# Minibinder substitutions against an Ophiocordyceps Rieske domain-containing protein

Target, a Rieske domain-containing protein from Ophiocordyceps: MNSTNNYIEPTQQMTSRTDWFCVGKASTFENLASSNRSGTETTLAGQCKAFLIPQEGQEATECTGGSVHNQVIVFAYKGRIHAMDHSCPHSSYPLSRGTVFDIEDFGVVLSAGLTCAKHGWSFDLFSGRGDRGNYRLGLWDVDLRGDEGADKEVWVKRRKAP

Starting binder: DEDDANRTILQLLDRLERRAREADQQYAENIVNVLEELREAIRAGELTAEVLEEIRVIIAHLGSRYGIDVRRPLRDFLDAVARKQ

The predicted pose of the binder on its target:
Amino acid sequence: MNSTNNYIEPTQQMTSRTDWFCVGKASTFENLASSNRSGTETTLAGQCKAFLIPQEGQEATECTGGSVHNQVIVFAYKGRIHAMDHSCPHSSYPLSRGTVFDIEDFGVVLSAGLTCAKHGWSFDLFSGRGDRGNYRLGLWDVDLRGDEGADKEVWVKRRKAP
Amino acid sequence: DEDDANRTILQLLDRLERRAREADQQYAENIVNVLEELREAIRAGELTAEVLEEIRVIIAHLGSRYGIDVRRPLRDFLDAVARKQ
């Protein structure tokens, strides 16, 4: 028996949300990322925010607990704001406990990855492709909105699977 | 035949570069520099096994990243190189 039969169907509410919603200001995420990191890795703990995915017409609510399956995490890494499913596609473990790192080819940094803390599986932050199995990170699109020179709003939208 | 395969792969590199400049501003300069190194190797014909592996890896990665089907141009290029040797 599928355990979802014992719940209100949250996936119906989630799958109906296809528009953009705001999760805060760019400076908030940039400040959390801290400029004091050195090296090519950073732990996301305390450096990202998680949001309950709102129903249409509602504002996003930041959260610190609950089921990660209905949450998006947002963080800054090296000048770019990223958004993705909070749940690891392999193990459902919170990706906010993971580590972000540079990916290089020919000794040149071309991309970035996220390693899930549970089993050490890694995913590319731009394509979502994993290094093991056929699992793909659930990426969200990010749009920075606002006037030139202003502290921009961060808007996110669920990305269609490739 | 080899000239056609080289022209096609070079056109693919131009397409990948354009997408990198549009989508990945923070990595665009690095990507452009790597792609120029690959163009130089292709034009010079200096295509050792190591260079061919580098071409394969970079083109596959960027193709996957930008949703561009690179399989046929890459296969045709690698086949053309193999026939020359």

All structures and binding effects described here are computed; none are measured.

## Leu38→His/Arg65→His

Problem: The starting binder has no reliably modelled pose. Evaluate the effect on affinity of Leu38→His/Arg65→His, in its second and third helices.

Solution: Predicted affinity decreases, so the starting binder remains the parent sequence. This design also lacks a reliable pose, leaving no contacts to interpret.

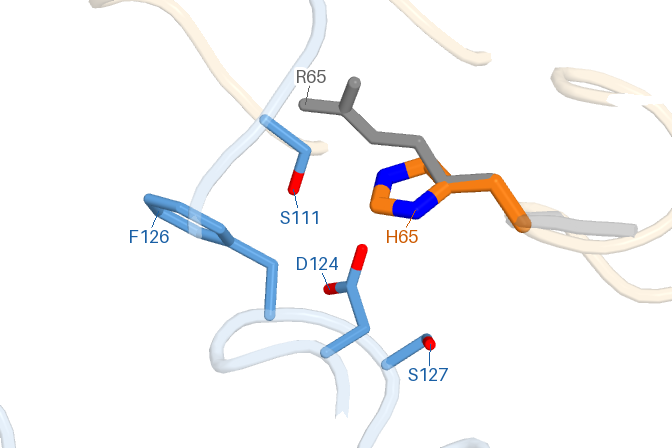
Arg65→His, with the old side chain gray, the new one orange, and target Ser111, Asp124, Phe126 and Ser127 blue. Dashes in these pictures mark polar contacts in a single prediction; the text follows the consensus of the predictions, so the two can differ.

## Gln25→Ser/Ser64→Gln

Problem: Binder Gln25 (loop) and Ser64 (helix 3) have no defined contacts. True or false: with Gln25→Ser/Ser64→Gln, the design no longer binds as well as the parent sequence.

Solution: False; it is predicted to bind better, and both substitutions are kept. A pose emerges with Ser25 against target Phe126 and Gln64 against target Arg129. Either substitution, or both, could be responsible.

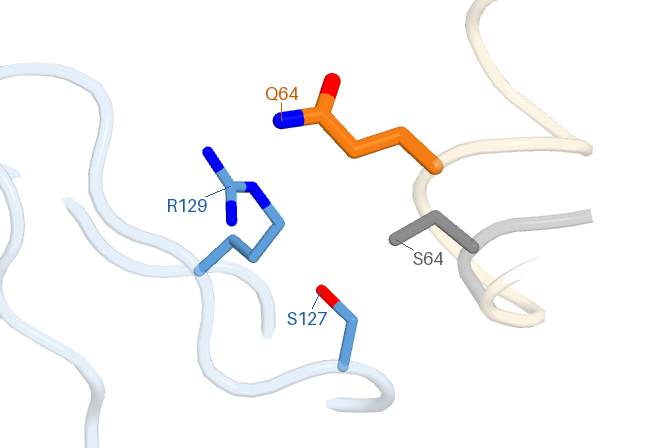
Ser64→Gln beside target Ser127 and Arg129.

## Arg65→Val

Problem: In helix 3, binder Arg65 touches target Phe126 and hydrogen-bonds to the backbone of target Leu110. Does Arg65→Val enhance binding?

Solution: Yes, it enhances predicted binding and is carried forward. Val65 rests on target Asp124, while binder Ile58 and His61 gain contacts with target Phe106 and Asp105, respectively. A compact side chain may let the helix settle closer.

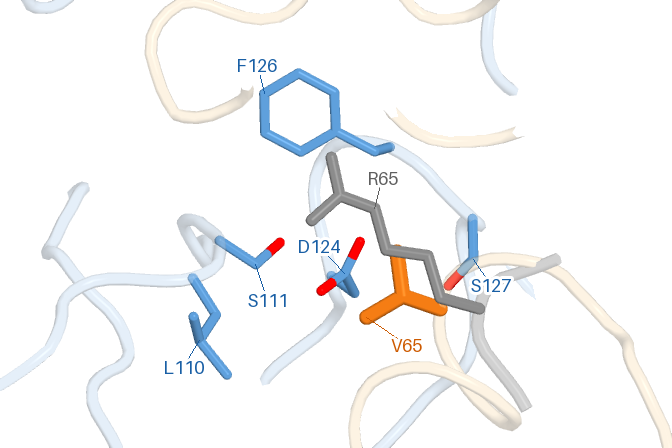
Arg65→Val with target Leu110, Asp124 and Phe126.

## Ile31→Tyr

Problem: In helix 2, binder Ile31 lies against target Leu110. Does the Ile31→Tyr design bind more tightly than the parent sequence?

Solution: No, it is predicted to bind far less tightly, so Ile31 stays. No dependable pose remains, perhaps because tyrosine is too bulky or polar for this hydrophobic contact.

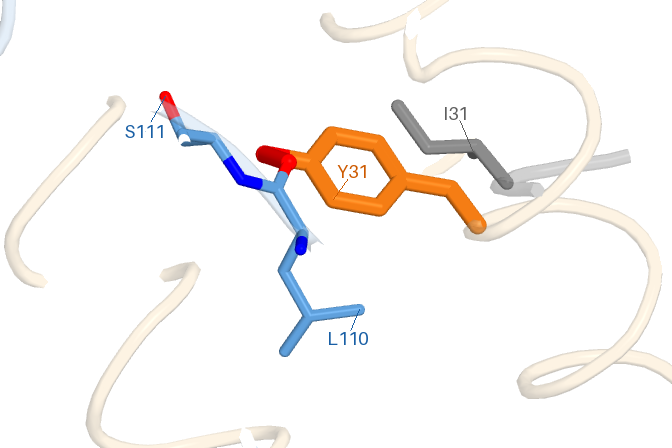
Ile31→Tyr with target Leu110 and Ser111.

## Ile58→Lys

Problem: In helix 3, binder Ile58 contacts target Asp105 and Phe106. Would Ile58→Lys disrupt binding?

Solution: Yes, predicted binding weakens, and Ile58 is retained. Lysine touches only target Phe106, forming no salt bridge. Binder Glu54 loses that ring, while binder His61 trades target Ile103 for it. The site probably prefers a nonpolar side chain.

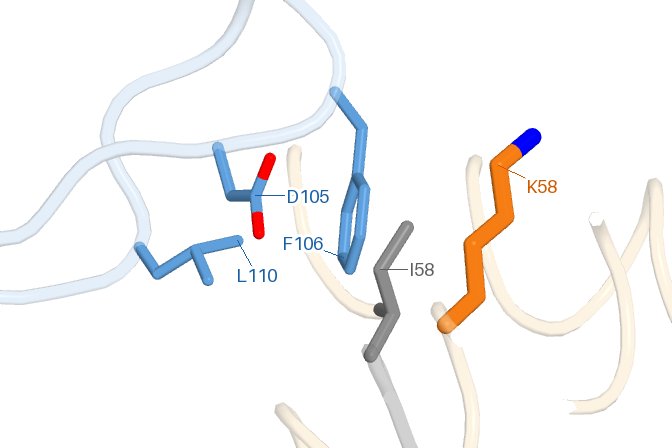
Ile58→Lys with target Asp105, Phe106 and Leu110.

## Ser25→Ala/Tyr27→Asp

Problem: In the binder's loop, Ser25 and Tyr27 touch target Phe126. Tyr27 also lies along target Val109 to Ala112 and hydrogen-bonds to target Asp102. True or false: Ser25→Ala/Tyr27→Asp would boost affinity.

Solution: False; predicted affinity drops sharply, and neither substitution is kept. The pose becomes uncertain. Replacing a well-packed ring with a short acid is the likely cause, though Ala25 may contribute.

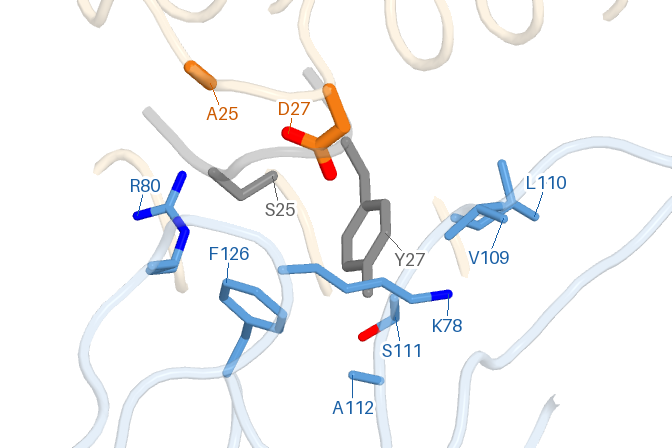
Ser25→Ala/Tyr27→Asp with target Val109 to Ala112 and Phe126.

## Gln26→Glu

Problem: Gln26, in the binder's loop, leans on target Arg80. Evaluate the effect of Gln26→Glu on affinity.

Solution: Computed affinity decreases, so Gln26 stays. Glutamate does form a salt bridge with target Arg80, but this may not repay the cost of stripping water from the charges.

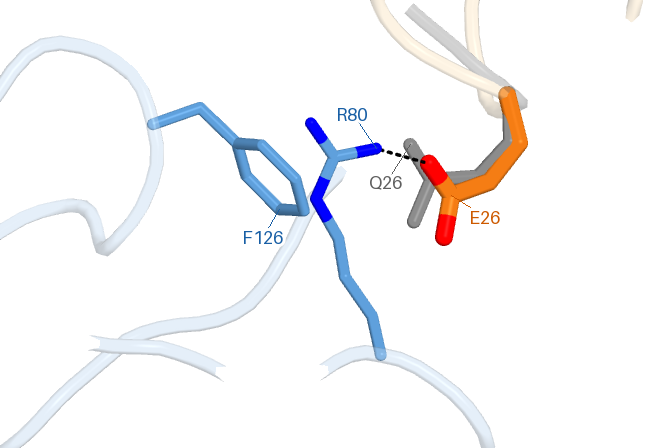
Gln26→Glu with target Arg80 and Phe126.

## Leu62→Tyr

Problem: In helix 3, binder Leu62 meets target Leu110. True or false: with Leu62→Tyr, the design no longer binds as well as the parent sequence.

Solution: True, it is expected to bind less well and is set aside. Tyr62 still meets target Leu110, and binder Tyr66 reaches target Ser127, but binder His61 loses its packing and hydrogen bond with target Asp105. The larger ring may displace the helix.

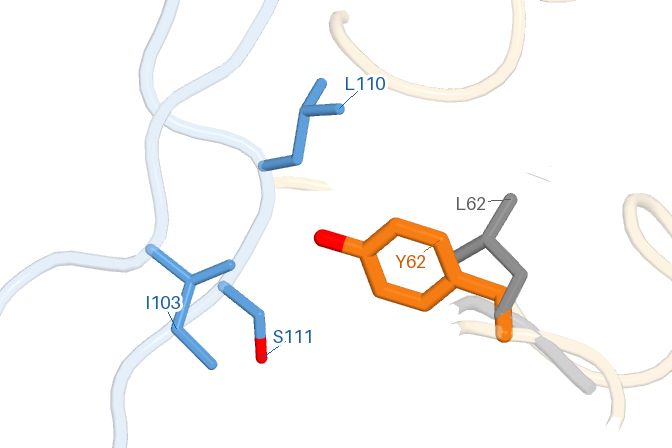
Leu62→Tyr with target Ile103, Leu110 and Ser111.

## Leu62→Phe

Problem: Leu62→Phe replaces the same leucine, beside target Leu110, with a ring lacking the hydroxyl. Does it enhance binding?

Solution: No, it greatly reduces predicted binding, and Leu62 remains. Phe62 touches target Leu110, but binder His61 loses target Ile103 as well as Asp105. Both rings disturb their neighbour, suggesting that bulk is the difficulty.

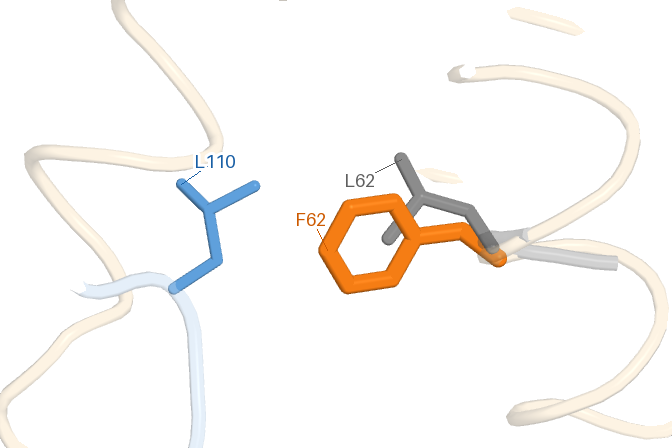
Leu62→Phe beside target Leu110.

## Tyr27→Phe

Problem: The binder's loop residue Tyr27 hydrogen-bonds to target Asp102 and nestles against target Val109 to Ala112 and Phe126. Does the Tyr27→Phe design bind more tightly than the parent sequence?

Solution: Yes, it is predicted to bind far more tightly and becomes the parent sequence. The hydrogen bond disappears, but the ring's packing persists. Binder Gln26 adds contact with target Lys78 and a hydrogen bond to target His82, and binder Ile58 reaches target Leu110. Burying the hydroxyl plausibly costs more than its bond returns.

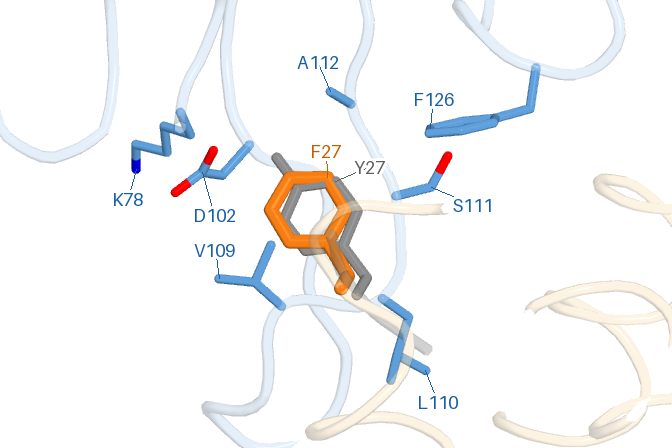
Tyr27→Phe with target Asp102, Val109 to Ala112 and Phe126.

## Gln26→Asp/Val65→Tyr

Problem: Binder Gln26 touches target Lys78 and Arg80 and hydrogen-bonds to the target's His82 and Tyr77 backbone. Binder Val65 now rests on target Phe126. Would Gln26→Asp/Val65→Tyr disrupt binding?

Solution: Yes, modelled binding is severely disrupted, and the parent sequence stands. No trustworthy pose is found. Aspartate may fail to reproduce glutamine's bonds, or tyrosine may crowd helix 3; their effects cannot be separated.

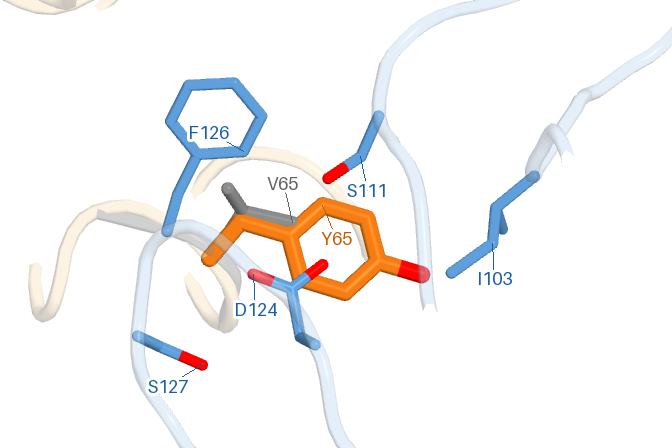
Val65→Tyr, overlaid on the parent's pose, with target Asp124, Phe126 and Ser127.

## Glu53→Ile/Val65→Ile

Problem: In the binder's helix 3, Glu53 only grazes target Phe106, while Val65 contacts target Phe126. True or false: Glu53→Ile/Val65→Ile would boost affinity.

Solution: False; predicted affinity goes down, and neither is adopted. Ile53 meets target Phe106. Ile65 touches target Asp124 and hydrogen-bonds through its backbone to target Ser127. Target Arg80 gains a salt bridge with binder Asp24 but loses its bond to binder Ala23. Binder Gln26 bonds to the backbone of target Lys78, giving up its packing there and its bond to target His82. These losses may outweigh the gains, though neither substitution can be singled out.

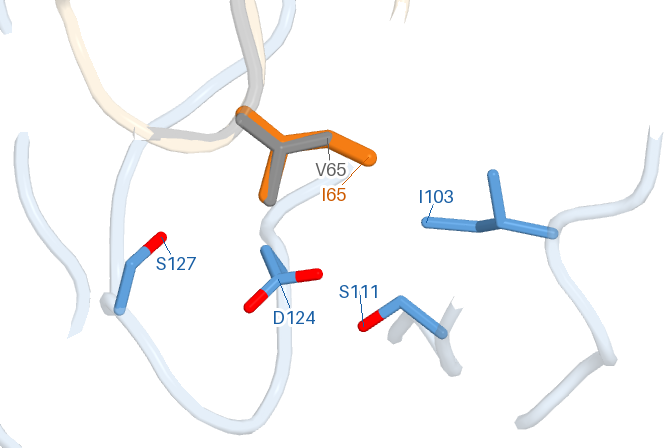
Val65→Ile with target Ile103, Ser111, Asp124 and Ser127.

## Glu53→Lys/Tyr66→Ile

Problem: In helix 3, binder Glu53 and Tyr66 merely brush target Phe106 and Phe126, respectively. Evaluate the effect of Glu53→Lys/Tyr66→Ile on affinity.

Solution: Predicted affinity decreases steeply, so both are dropped. Neither new residue holds a lasting target contact, and binder Ile58 loses target Leu110. The contacts do not fully explain so large a decline.

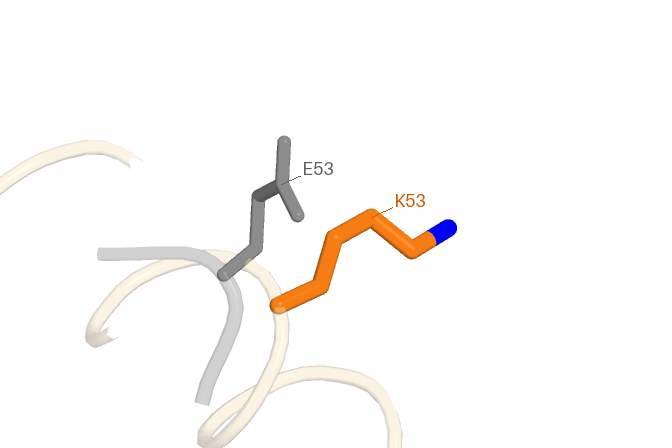
Glu53→Lys, with no target residue near enough to draw.

## Ile58→Tyr

Problem: Binder Ile58, in helix 3, now sits against target Phe106 and Leu110. Does the Ile58→Tyr design bind more tightly than the parent sequence?

Solution: No, its predicted binding is much weaker, and Ile58 stays. Tyrosine keeps those partners, adds target Asp105 and Val108, and hydrogen-bonds to the Asp105 backbone. However, binder Gln26 loses target Lys78 and His82, and binder Val65 loses target Phe126. The ring may shift the binder, gaining local contacts at the expense of distant ones.

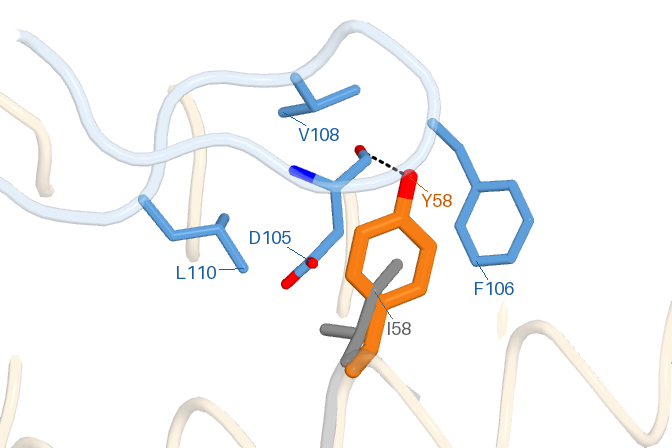
Ile58→Tyr with target Asp105, Phe106, Val108 and Leu110.

## Phe27→Gln

Problem: Phe27, in the binder's loop, fits against target Val109 to Ala112 and Phe126. Would Phe27→Gln disrupt binding?

Solution: Yes, predicted binding suffers greatly, so Phe27 is retained. Glutamine reaches only target Val109, and binder Asp24, Ser25 and Gln26 lose contacts with target Arg80, Phe126 and Tyr77, respectively, despite gains elsewhere. The aromatic ring probably anchors the whole loop.

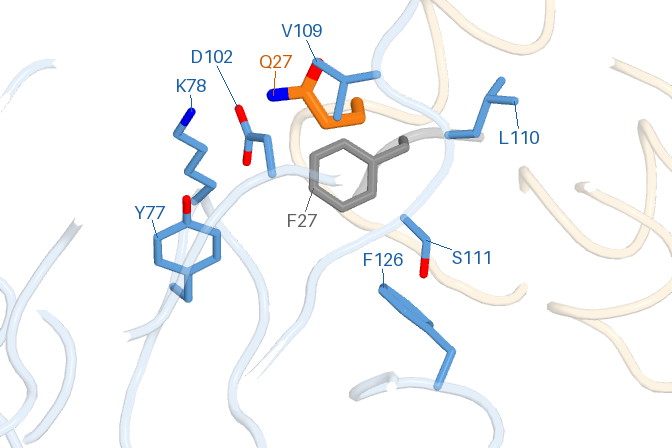
Phe27→Gln with target Tyr77, Val109, Leu110 and Phe126.

## Gln25→Ser/Tyr27→Phe/Ser64→Gln/Arg65→Val

The best design carries these substitutions and is predicted to bind far better than the starting binder, with a confidently modelled interface.

Final binder: DEDDANRTILQLLDRLERRAREADSQFAENIVNVLEELREAIRAGELTAEVLEEIRVIIAHLGQVYGIDVRRPLRDFLDAVARKQ

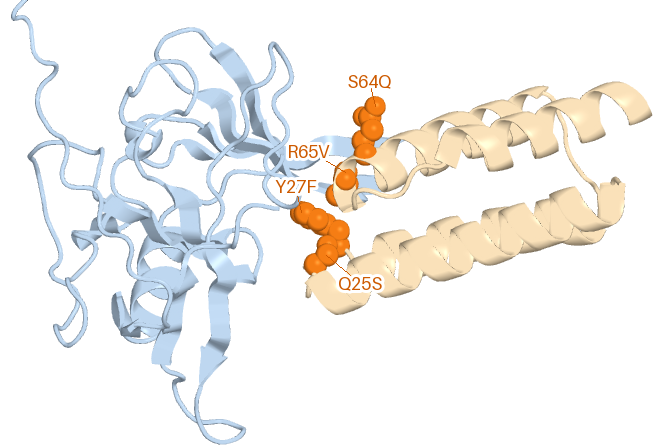
The final complex, with the target pale blue, the binder pale orange and the substituted side chains as orange spheres.

In the binder's loop, the predictions favor phenylalanine at 27, against target Val109 to Ala112 and Phe126, and neutral glutamine at 26, bonding to target Tyr77 and His82. The backbone of binder Ala23 and Asp24 holds target Arg80.

On the binder's helices, they favor aliphatic Ile31, Ile58 and Leu62 around target Leu110, and compact Val65 beside target Phe126. Binder Asn30 engages target Val108 and Val109, binder Glu54, Val57 and Ile58 cover target Phe106, and binder His61 bonds to target Asp105. Binder Ser25 and Gln64 are supported only as a pair.

The predictions argue against aromatic rings at binder positions 31, 58 and 62, lysine at 58, acids at 26 and polar groups at 27. They also suggest caution with binder Glu53 and Tyr66, despite their faint contacts. An added salt bridge or hydrogen bond appears to matter less than keeping the loop and helices seated together.